Substitutions in a nanobody against a Flavobacteriaceae PsbP domain protein

The target was a PsbP C-terminal domain-containing protein from Flavobacteriaceae, possibly just one domain of it: MKKYILLHLLILLASCATNLKVKQKENTVLENQLNSLEYKLVLPENWHSFLDIHREIGYKPIGQNSKYPDIQIQVRTIPKTKDTNLTLSEVVAKESTNKRFVTDYFREETIIETKFGKTYIVDEKFNMNLKYHIIRHMYFEYNLSFYSYSYYANSASFNKYIDDYGVMFESLKFN

The starting nanobody, numbered sequentially along the chain, was: QVQLQESGGGLVQPGGSLRLSCAASGTIRRFFRMGWYRQAPGKERELVASIFESGSILYAESVEGRFTISRDNVKNTLYLQMNSLKPEDTAMYYCRDYFLESWGQGTQVTVSS

The two are predicted to dock like this:
């Protein structure tokens, strides 16, 4: 009995140590990028940060696929083009899904006031790559920069985590 | 400028009822978490109830079953129906819009025999 328990523990520890080494390497890169962020965001207990397939910081619930989660949140600075000085409304108009590869496209835009001032809420729904996407963007200008606070979901995940998206927005601050 | 205006407070006997309202000027509130807080003299402000975008609701343990939070996104109004009021419910009641990080001025509720 004790021999088999110890053997199972050793197998579990070896597998755990291999996964921890890979995770520590990714966590080191992630931690460096997180420390350089110009914003702060408080995650609910069941959420964590990760690097997406483009090596950009995202946030997802525990138990999601490591590279292709069904749900994630991102805070992005929208870069200014070198040739133009766009207004917020012009930035929002240019921020759209490439319709060439999507079907059943729907878009709704609402303007609200938040702690960051005038804010565009853009909801998009569409099929792409045999998957149904439901996406919300909050676009705003703050401290002379343009930001998006985005929620990338599908039919199963949109309602499940939408309140967490709101609570995380409540915690969002820029340096 | 978005402003929150609370109303519906007053003096009521124990066991009575009041309905608080919080009117918000400006935009539709369907995307916002909103809530009611209260502060009794000499105490810290405490959460009474909040309502999320999904319609999920959170109540303080002390008011669960007696108070009901609701909102009307057409009127941009948040409500707190308070039933079976007790002297310990005496406080200034505040409305909060979590996306604006703003408070109303408050409405006084006094429950006394």
């Amino acid at each position: 009995m004790k021999k088999y328990i110890l053997l199972h523990l050793l197998i579990l520890l070896a597998s755990c140590a291999t996964n921890l080494k890979v995770k520590q390497k990714e966590n080191t890169v992630l931690e460096n990028q997180l420390n350089s962020l110009e914003y702060k965001l408080v995650l609910p207990e069941n959420w964590h940060s990760f690097l997406d397939i483009h090596r950009e910081i995202g946030y997802k619930p525990i138990g999601q696929n490591s590279k292709y989660p069904d749900i994630q949140i991102q805070v992005r600075t929208i870069p200014k083009t070198k040739d133009t000085n766009l207004t917020l409304s012009e930035v929002v108009a240019k921020e759209s899904t490439n319709k060439r590869f999507v079907t059943d496209y729907f878009r709704e835009e609402t303007i609200i006031e938040t702690k960051f001032g005038k804010t565009y809420i853009v909801d998009e729904k569409f099929n792409m790559n045999l998957k149904y996407h439901i996406i919300r963007h909050m676009y705003f200008e703050y401290n002379l920069s343009f930001y998006s606070y985005s929620y990338y979901a599908n039919s199963a995940s949109f309602n499940k985590y939408i309140d967490d998206y709101g609570v995380m927005f409540e915690s969002l601050k820029f340096n | 400028q978005v402003q929150l205006q609370e109303s519906g407070g007053g003096l009521v006997q124990p066991g009575g009822s009041l309905r608080l309202s919080c009117a918000a000027s400006g935009t539709i509130r369907r995307f916002f978490r909103m809530g009611w807080y209260r502060q009794a003299p000499g105490k810290e402000r405490e959460l009474v109830a909040s309502i999320f975008e999904s319609g999920s609701i959170l109540y303080a343990e002390s008011v669960e079953g007696r108070f009901t939070i609701s909102r009307d996104n057409v009127k941009n109004t948040l409500y707190l129906q308070m039933n079976s009021l007790k002297p310990e419910d005496t406080a200034m009641y505040y409305c909060r819009d979590y996306f604006l990080e703003s408070w109303g001025q408050g409405t006084q509720v006094t429950v006394s025999s």

All structures and binding changes here were computed predictions, not measurements.

1. The first variant changed the nanobody's Phe99 to Tyr in CDR3. Phe99 had rested against target Met138, Gly166, Phe169 and Glu170, with a backbone hydrogen bond to Lys115. The substitution made the predicted interaction much weaker. Tyr kept all but the Glu170 contact, a small loss that did not readily explain the drop.

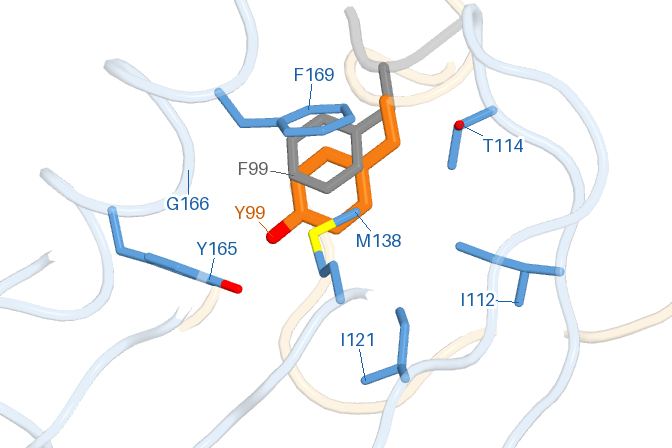
Phe99 to Tyr near target Met138, Gly166 and Phe169, with the old side chain gray, the new one orange and target residues blue. Each close-up shows one of several predicted models, with close polar atoms joined by dashes; only those that persist from model to model count as bonds in the text.

2. In CDR2, Ser54 to Asp replaced a residue that hydrogen-bonded to target Asp163 through both backbone and side chain. Predicted binding was far worse. No reliable pose emerged, plausibly because the new carboxylate repelled Asp163.

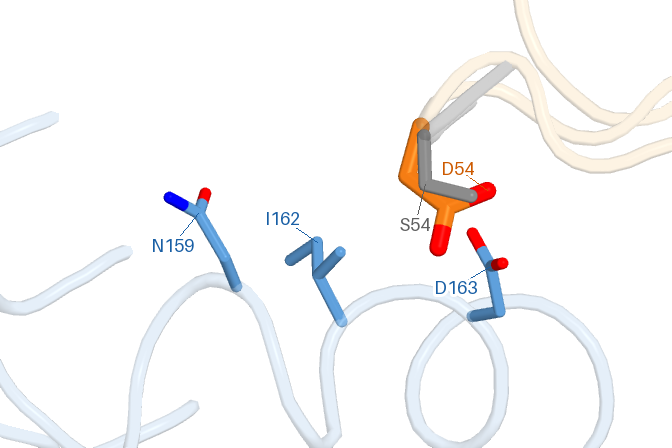
Ser54 to Asp, overlaid on the earlier pose near target Ile162 and Asp163.

3. This variant combined Thr27 to Ile, Phe52 to Tyr, Ser54 to Pro and Tyr98 to Thr. The old residues had touched, respectively, target Ile112, Asp163 and Val167, Asp163, and Glu170. The nanobody was expected to bind much less tightly, and its placement became uncertain. Proline cannot donate serine's hydrogen bonds, but no single substitution could be blamed.

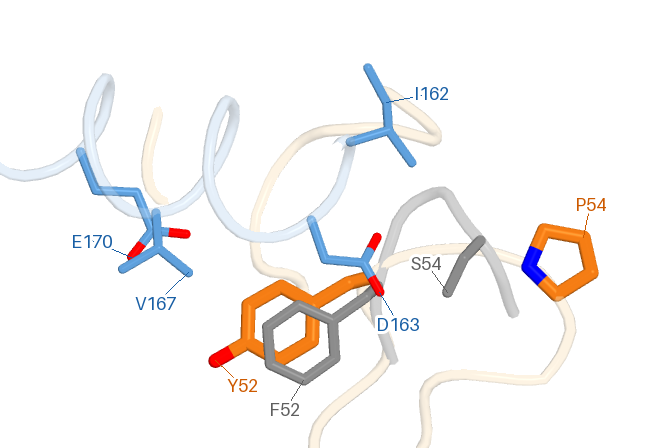
Phe52 to Tyr and Ser54 to Pro, overlaid on the earlier pose near target Asp163 and Val167.

4. Tyr98 to Ile altered a CDR3 residue that lay against Glu170 on the target's helix. The modelled interface was plausibly far less stable, with no dependable pose. A short, branched side chain may have been a poor stand-in for the broad ring.

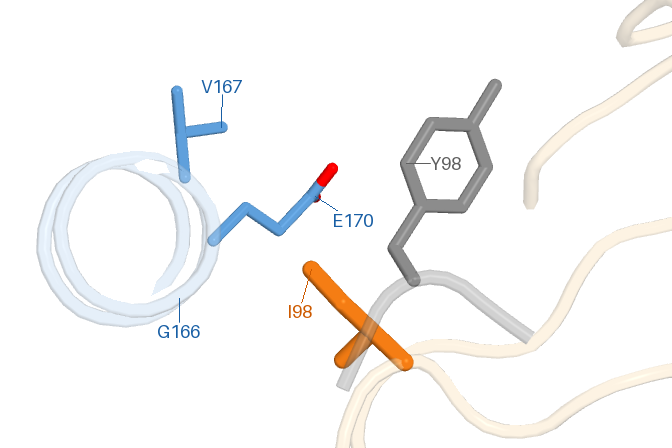
Tyr98 to Ile near target Val167 and Glu170.

5. Arg33 to Tyr, in CDR1, replaced the partner in a salt bridge with target Glu170. Predicted affinity rose, and this variant became the running best. Tyr33 hydrogen-bonded to target Glu170 and His8 and packed against Gly166, Val167 and Glu170. The ring probably covered the helix better, particularly where glycine left room. Elsewhere, the nanobody's Phe32 and Glu53 gained contacts while Phe31 lost its own.

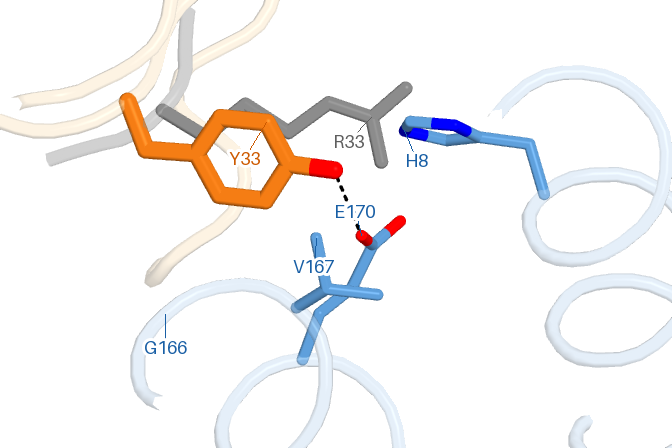
Arg33 to Tyr near target His8, Gly166, Val167 and Glu170, with the old binder overlaid on the new pose.

6. Next came Phe31 to Leu, Ser56 to Arg, Phe99 to Tyr and Leu100 to Ser together. Phe31 had no consistent contact, Ser56 touched target Met1, Phe99 sat among Ile112, Thr114, Met138, Gly166 and Phe169, and Leu100 touched Glu113 and Thr114. Predicted binding beat that of the running best, and all four were carried forward. Arg56 formed a salt bridge with target Asp163, and the nanobody's Glu101 regained one with Lys115. Leu31 still lacked a steady partner, Ser100 touched only Thr114, and Tyr99 kept Met138, Gly166, Phe169 and the backbone bond to Lys115. No substitution could take sole credit, though Tyr99, costly in the starting design, was tolerated in this company.

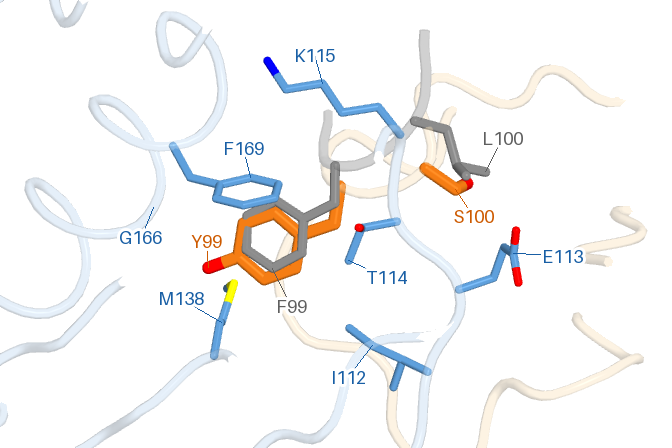
Phe99 to Tyr and Leu100 to Ser near target Thr114, Lys115, Met138 and Phe169.

7. Phe52 to Ser removed a CDR2 ring that lay on target Asp163 and Val167. This made the computed interaction much weaker. Ser52 hydrogen-bonded to Asp163, but the pose shifted, and the nanobody's Phe32 and Tyr33 lost target Ile112 and Gly166, respectively. Despite some new contacts elsewhere, a polar bond apparently could not replace the ring's packing.

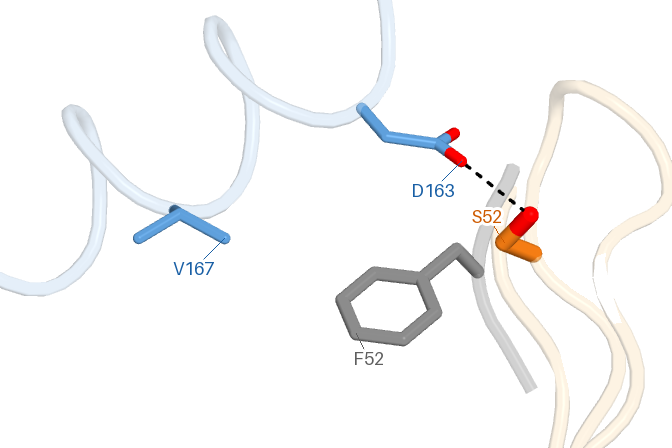
Phe52 to Ser near target Asp163 and Val167.

8. This variant carried Tyr33 to Gly, Glu53 to Ser, Tyr98 to Met and Tyr99 to Leu. The three tyrosines had lined the target's helix from Gly166 to Glu170, and Glu53 had formed a salt bridge with target Arg136. Binding was predicted to be far worse, and no trustworthy pose was found. Losing three rings and a charge pair at once left the individual costs unclear.

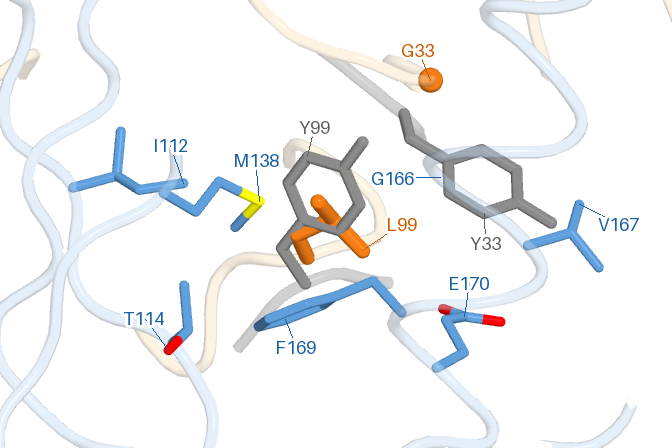
Tyr99 to Leu and Tyr33 to Gly near target Met138, Gly166, Phe169 and Glu170.

9. Thr27 to Phe, Glu53 to Asn, Tyr98 to Asp and Ser100 to Pro were tested together. The old residues had engaged the backbone of target Glu113, the side chain of Arg136, Glu170 and Thr114, respectively. The nanobody was expected to bind far less tightly and could not be placed with confidence. Asn53 lacked the charge to pair with Arg136, and Asp98 may have repelled Glu170, but neither effect was isolated.

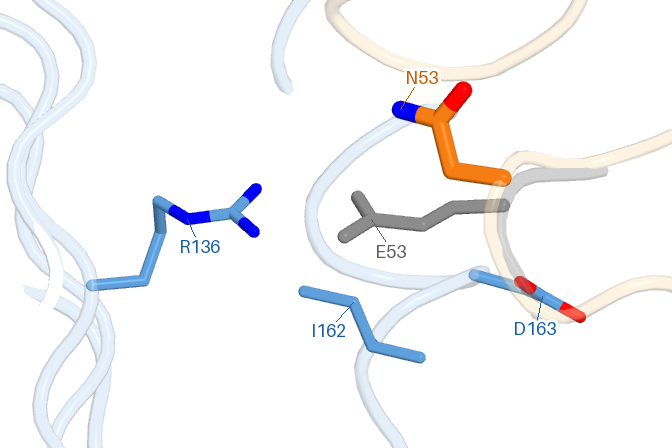
Glu53 to Asn, overlaid on the earlier pose near target Arg136, Ile162 and Asp163.

10. Ser100 to Tyr enlarged a CDR3 residue that touched Thr114 in a target loop. The predicted interface was plausibly much less stable. Tyr100 reached both Glu113 and Thr114, as leucine once had, so the contacts did not explain the decline.

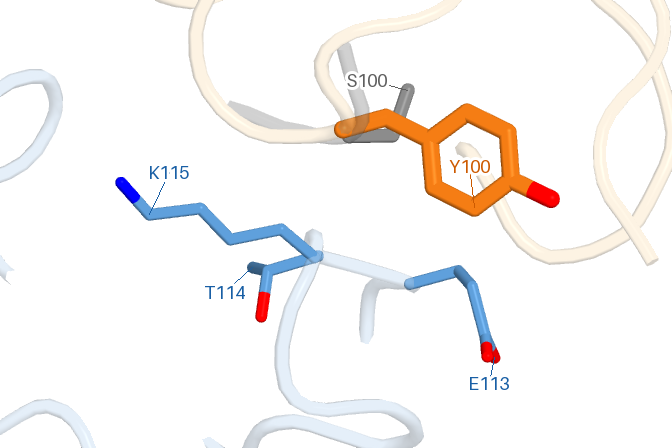
Ser100 to Tyr near target Glu113, Thr114 and Lys115.

11. Glu53 to Ser was tried alone. Besides pairing with target Arg136, this CDR2 glutamate had touched Ile162 and made a backbone hydrogen bond to Asp163. Computed affinity fell sharply, leaving no reliable pose. Serine probably lacked the reach and charge to span the target's helix and neighboring strand.

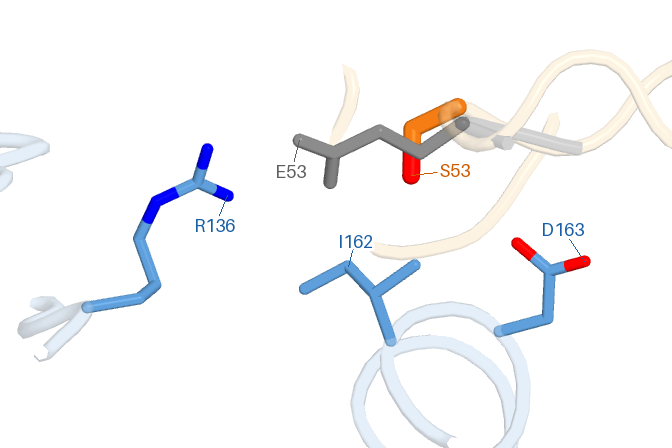
Glu53 to Ser, overlaid on the earlier pose near target Arg136, Ile162 and Asp163.

12. Tyr33 to Leu exchanged the ring that covered target Gly166, Val167 and Glu170 and hydrogen-bonded to the last. Predicted binding was worse than that of the running best. Leu33 only grazed Gly166 and Glu170, the pose moved, and the nanobody's Glu53 lost target Ile162. Hydrophobicity alone seemed insufficient without tyrosine's shape and hydroxyl.

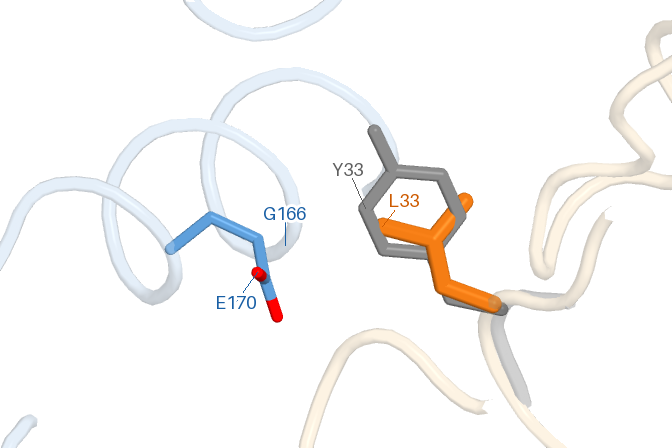
Tyr33 to Leu near target Gly166 and Glu170, with the old binder overlaid on the new pose.

13. Thr27 to Ala trimmed a CDR1 residue that hydrogen-bonded to the backbone of target Glu113. The modelled interaction was about as strong as before, and Thr27 stayed. Ala27 touched Glu113 and bonded to it backbone to backbone, suggesting that the hydroxyl was dispensable along this strand.

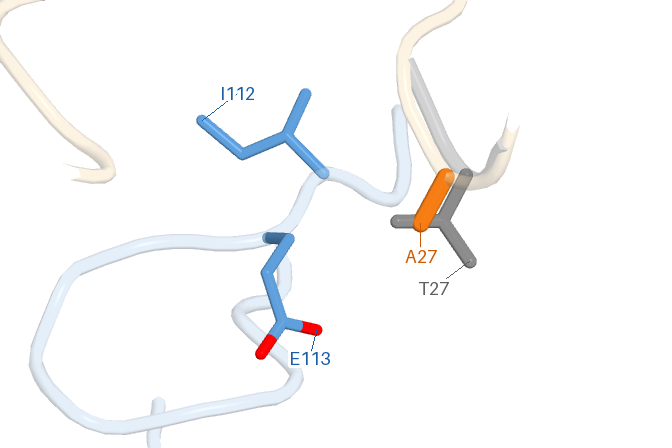
Thr27 to Ala near target Ile112 and Glu113.

14. Tyr33 to Gly, now alone, removed the side chain lying across target Gly166, Val167 and Glu170. Predicted binding was far worse, with no convincing pose. The penalty exceeded leucine's, consistent with a need to fill this space, though glycine may also have loosened the loop.

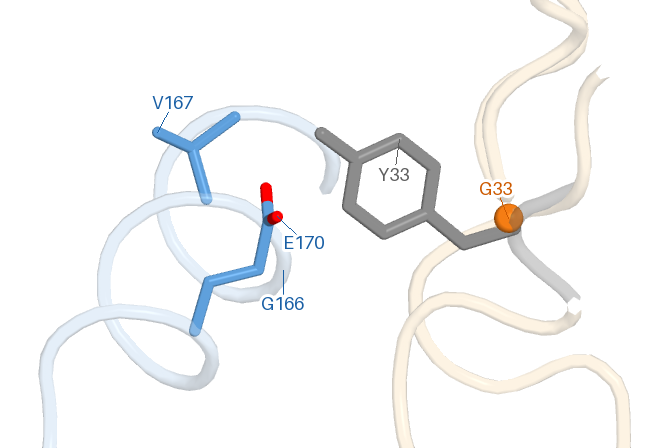
Tyr33 to Gly, overlaid on the earlier pose near target Gly166, Val167 and Glu170.

15. Arg29 to Ser shortened a CDR1 residue that only brushed target Thr110, Ile111 and Ile112. The nanobody was expected to bind more tightly, making this the running best. Ser29 packed against Thr110 and hydrogen-bonded to it, while the nanobody's Thr27 gained contacts with target Ile111 and Ile112 and a backbone-to-backbone bond with Glu113. The smaller side chain likely let CDR1 settle against the strand.

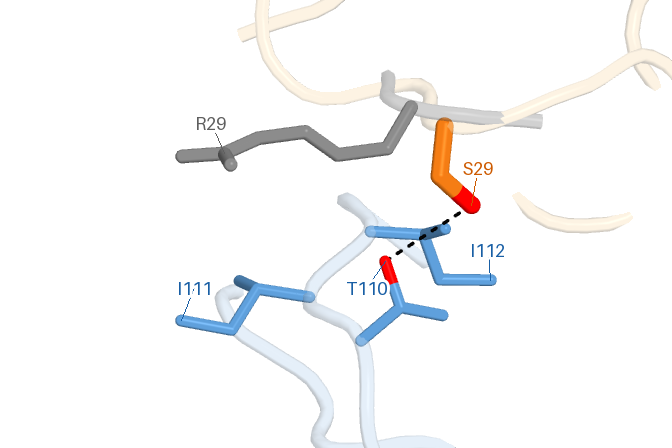
Arg29 to Ser near target Thr110, Ile111 and Ile112.

16. Tyr99 to Ser removed the CDR3 ring nestled among target Ile112, Met138, Gly166 and Phe169. The modelled interface was plausibly far less stable. Ser99 kept only the backbone bond to target Lys115, and the nanobody's Thr27 lost its packing on the strand. That bond apparently could not make up for an emptied hydrophobic pocket.

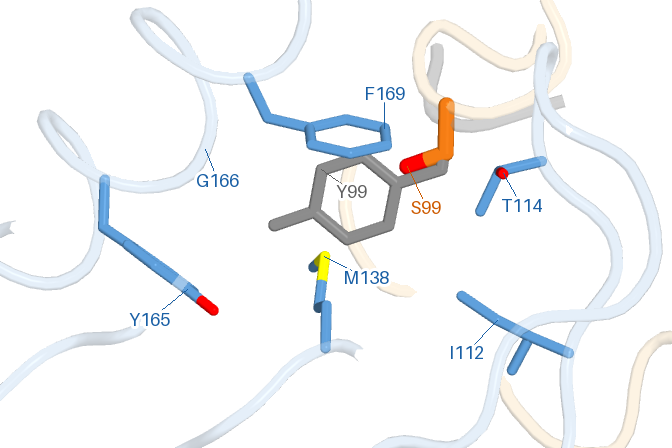
Tyr99 to Ser near target Ile112, Met138, Gly166 and Phe169.

The best design overall was variant 15, carrying Arg29 to Ser, Phe31 to Leu, Arg33 to Tyr, Ser56 to Arg, Phe99 to Tyr and Leu100 to Ser. It had a confidently modelled interface and was predicted to bind far better than the starting nanobody.

Its sequence was: QVQLQESGGGLVQPGGSLRLSCAASGTISRLFYMGWYRQAPGKERELVASIFESGRILYAESVEGRFTISRDNVKNTLYLQMNSLKPEDTAMYYCRDYYSESWGQGTQVTVSS

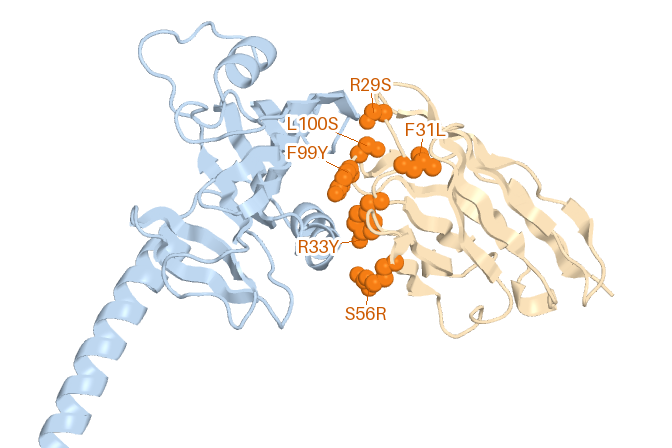
The final complex, with the target pale blue, the nanobody pale orange and side chains that differ from the start as orange spheres.

The predictions favored aromatic side chains along the target's helix: nanobody Tyr33 over Gly166, Val167 and Glu170, Phe52 on Asp163 and Val167, Tyr98 against Glu170, and a ring at 99 in the pocket by Met138 and Phe169. Whether Phe or Tyr suited 99 appeared to depend on the rest of the design.

Among polar contacts, they favored nanobody Glu53 opposite target Arg136, and Ser54 donating hydrogen bonds to target Asp163. Arg56 complemented that aspartate too, although it was never tested alone. Along the target's strand from Thr110 to Glu113, small residues did well, with Ser at nanobody position 29 and either Thr or Ala at 27. The changes to avoid, by these predictions, were replacing the interface rings with small or aliphatic residues, trading Glu53 for a short neutral one, placing an acid at 54 and putting tyrosine at 100.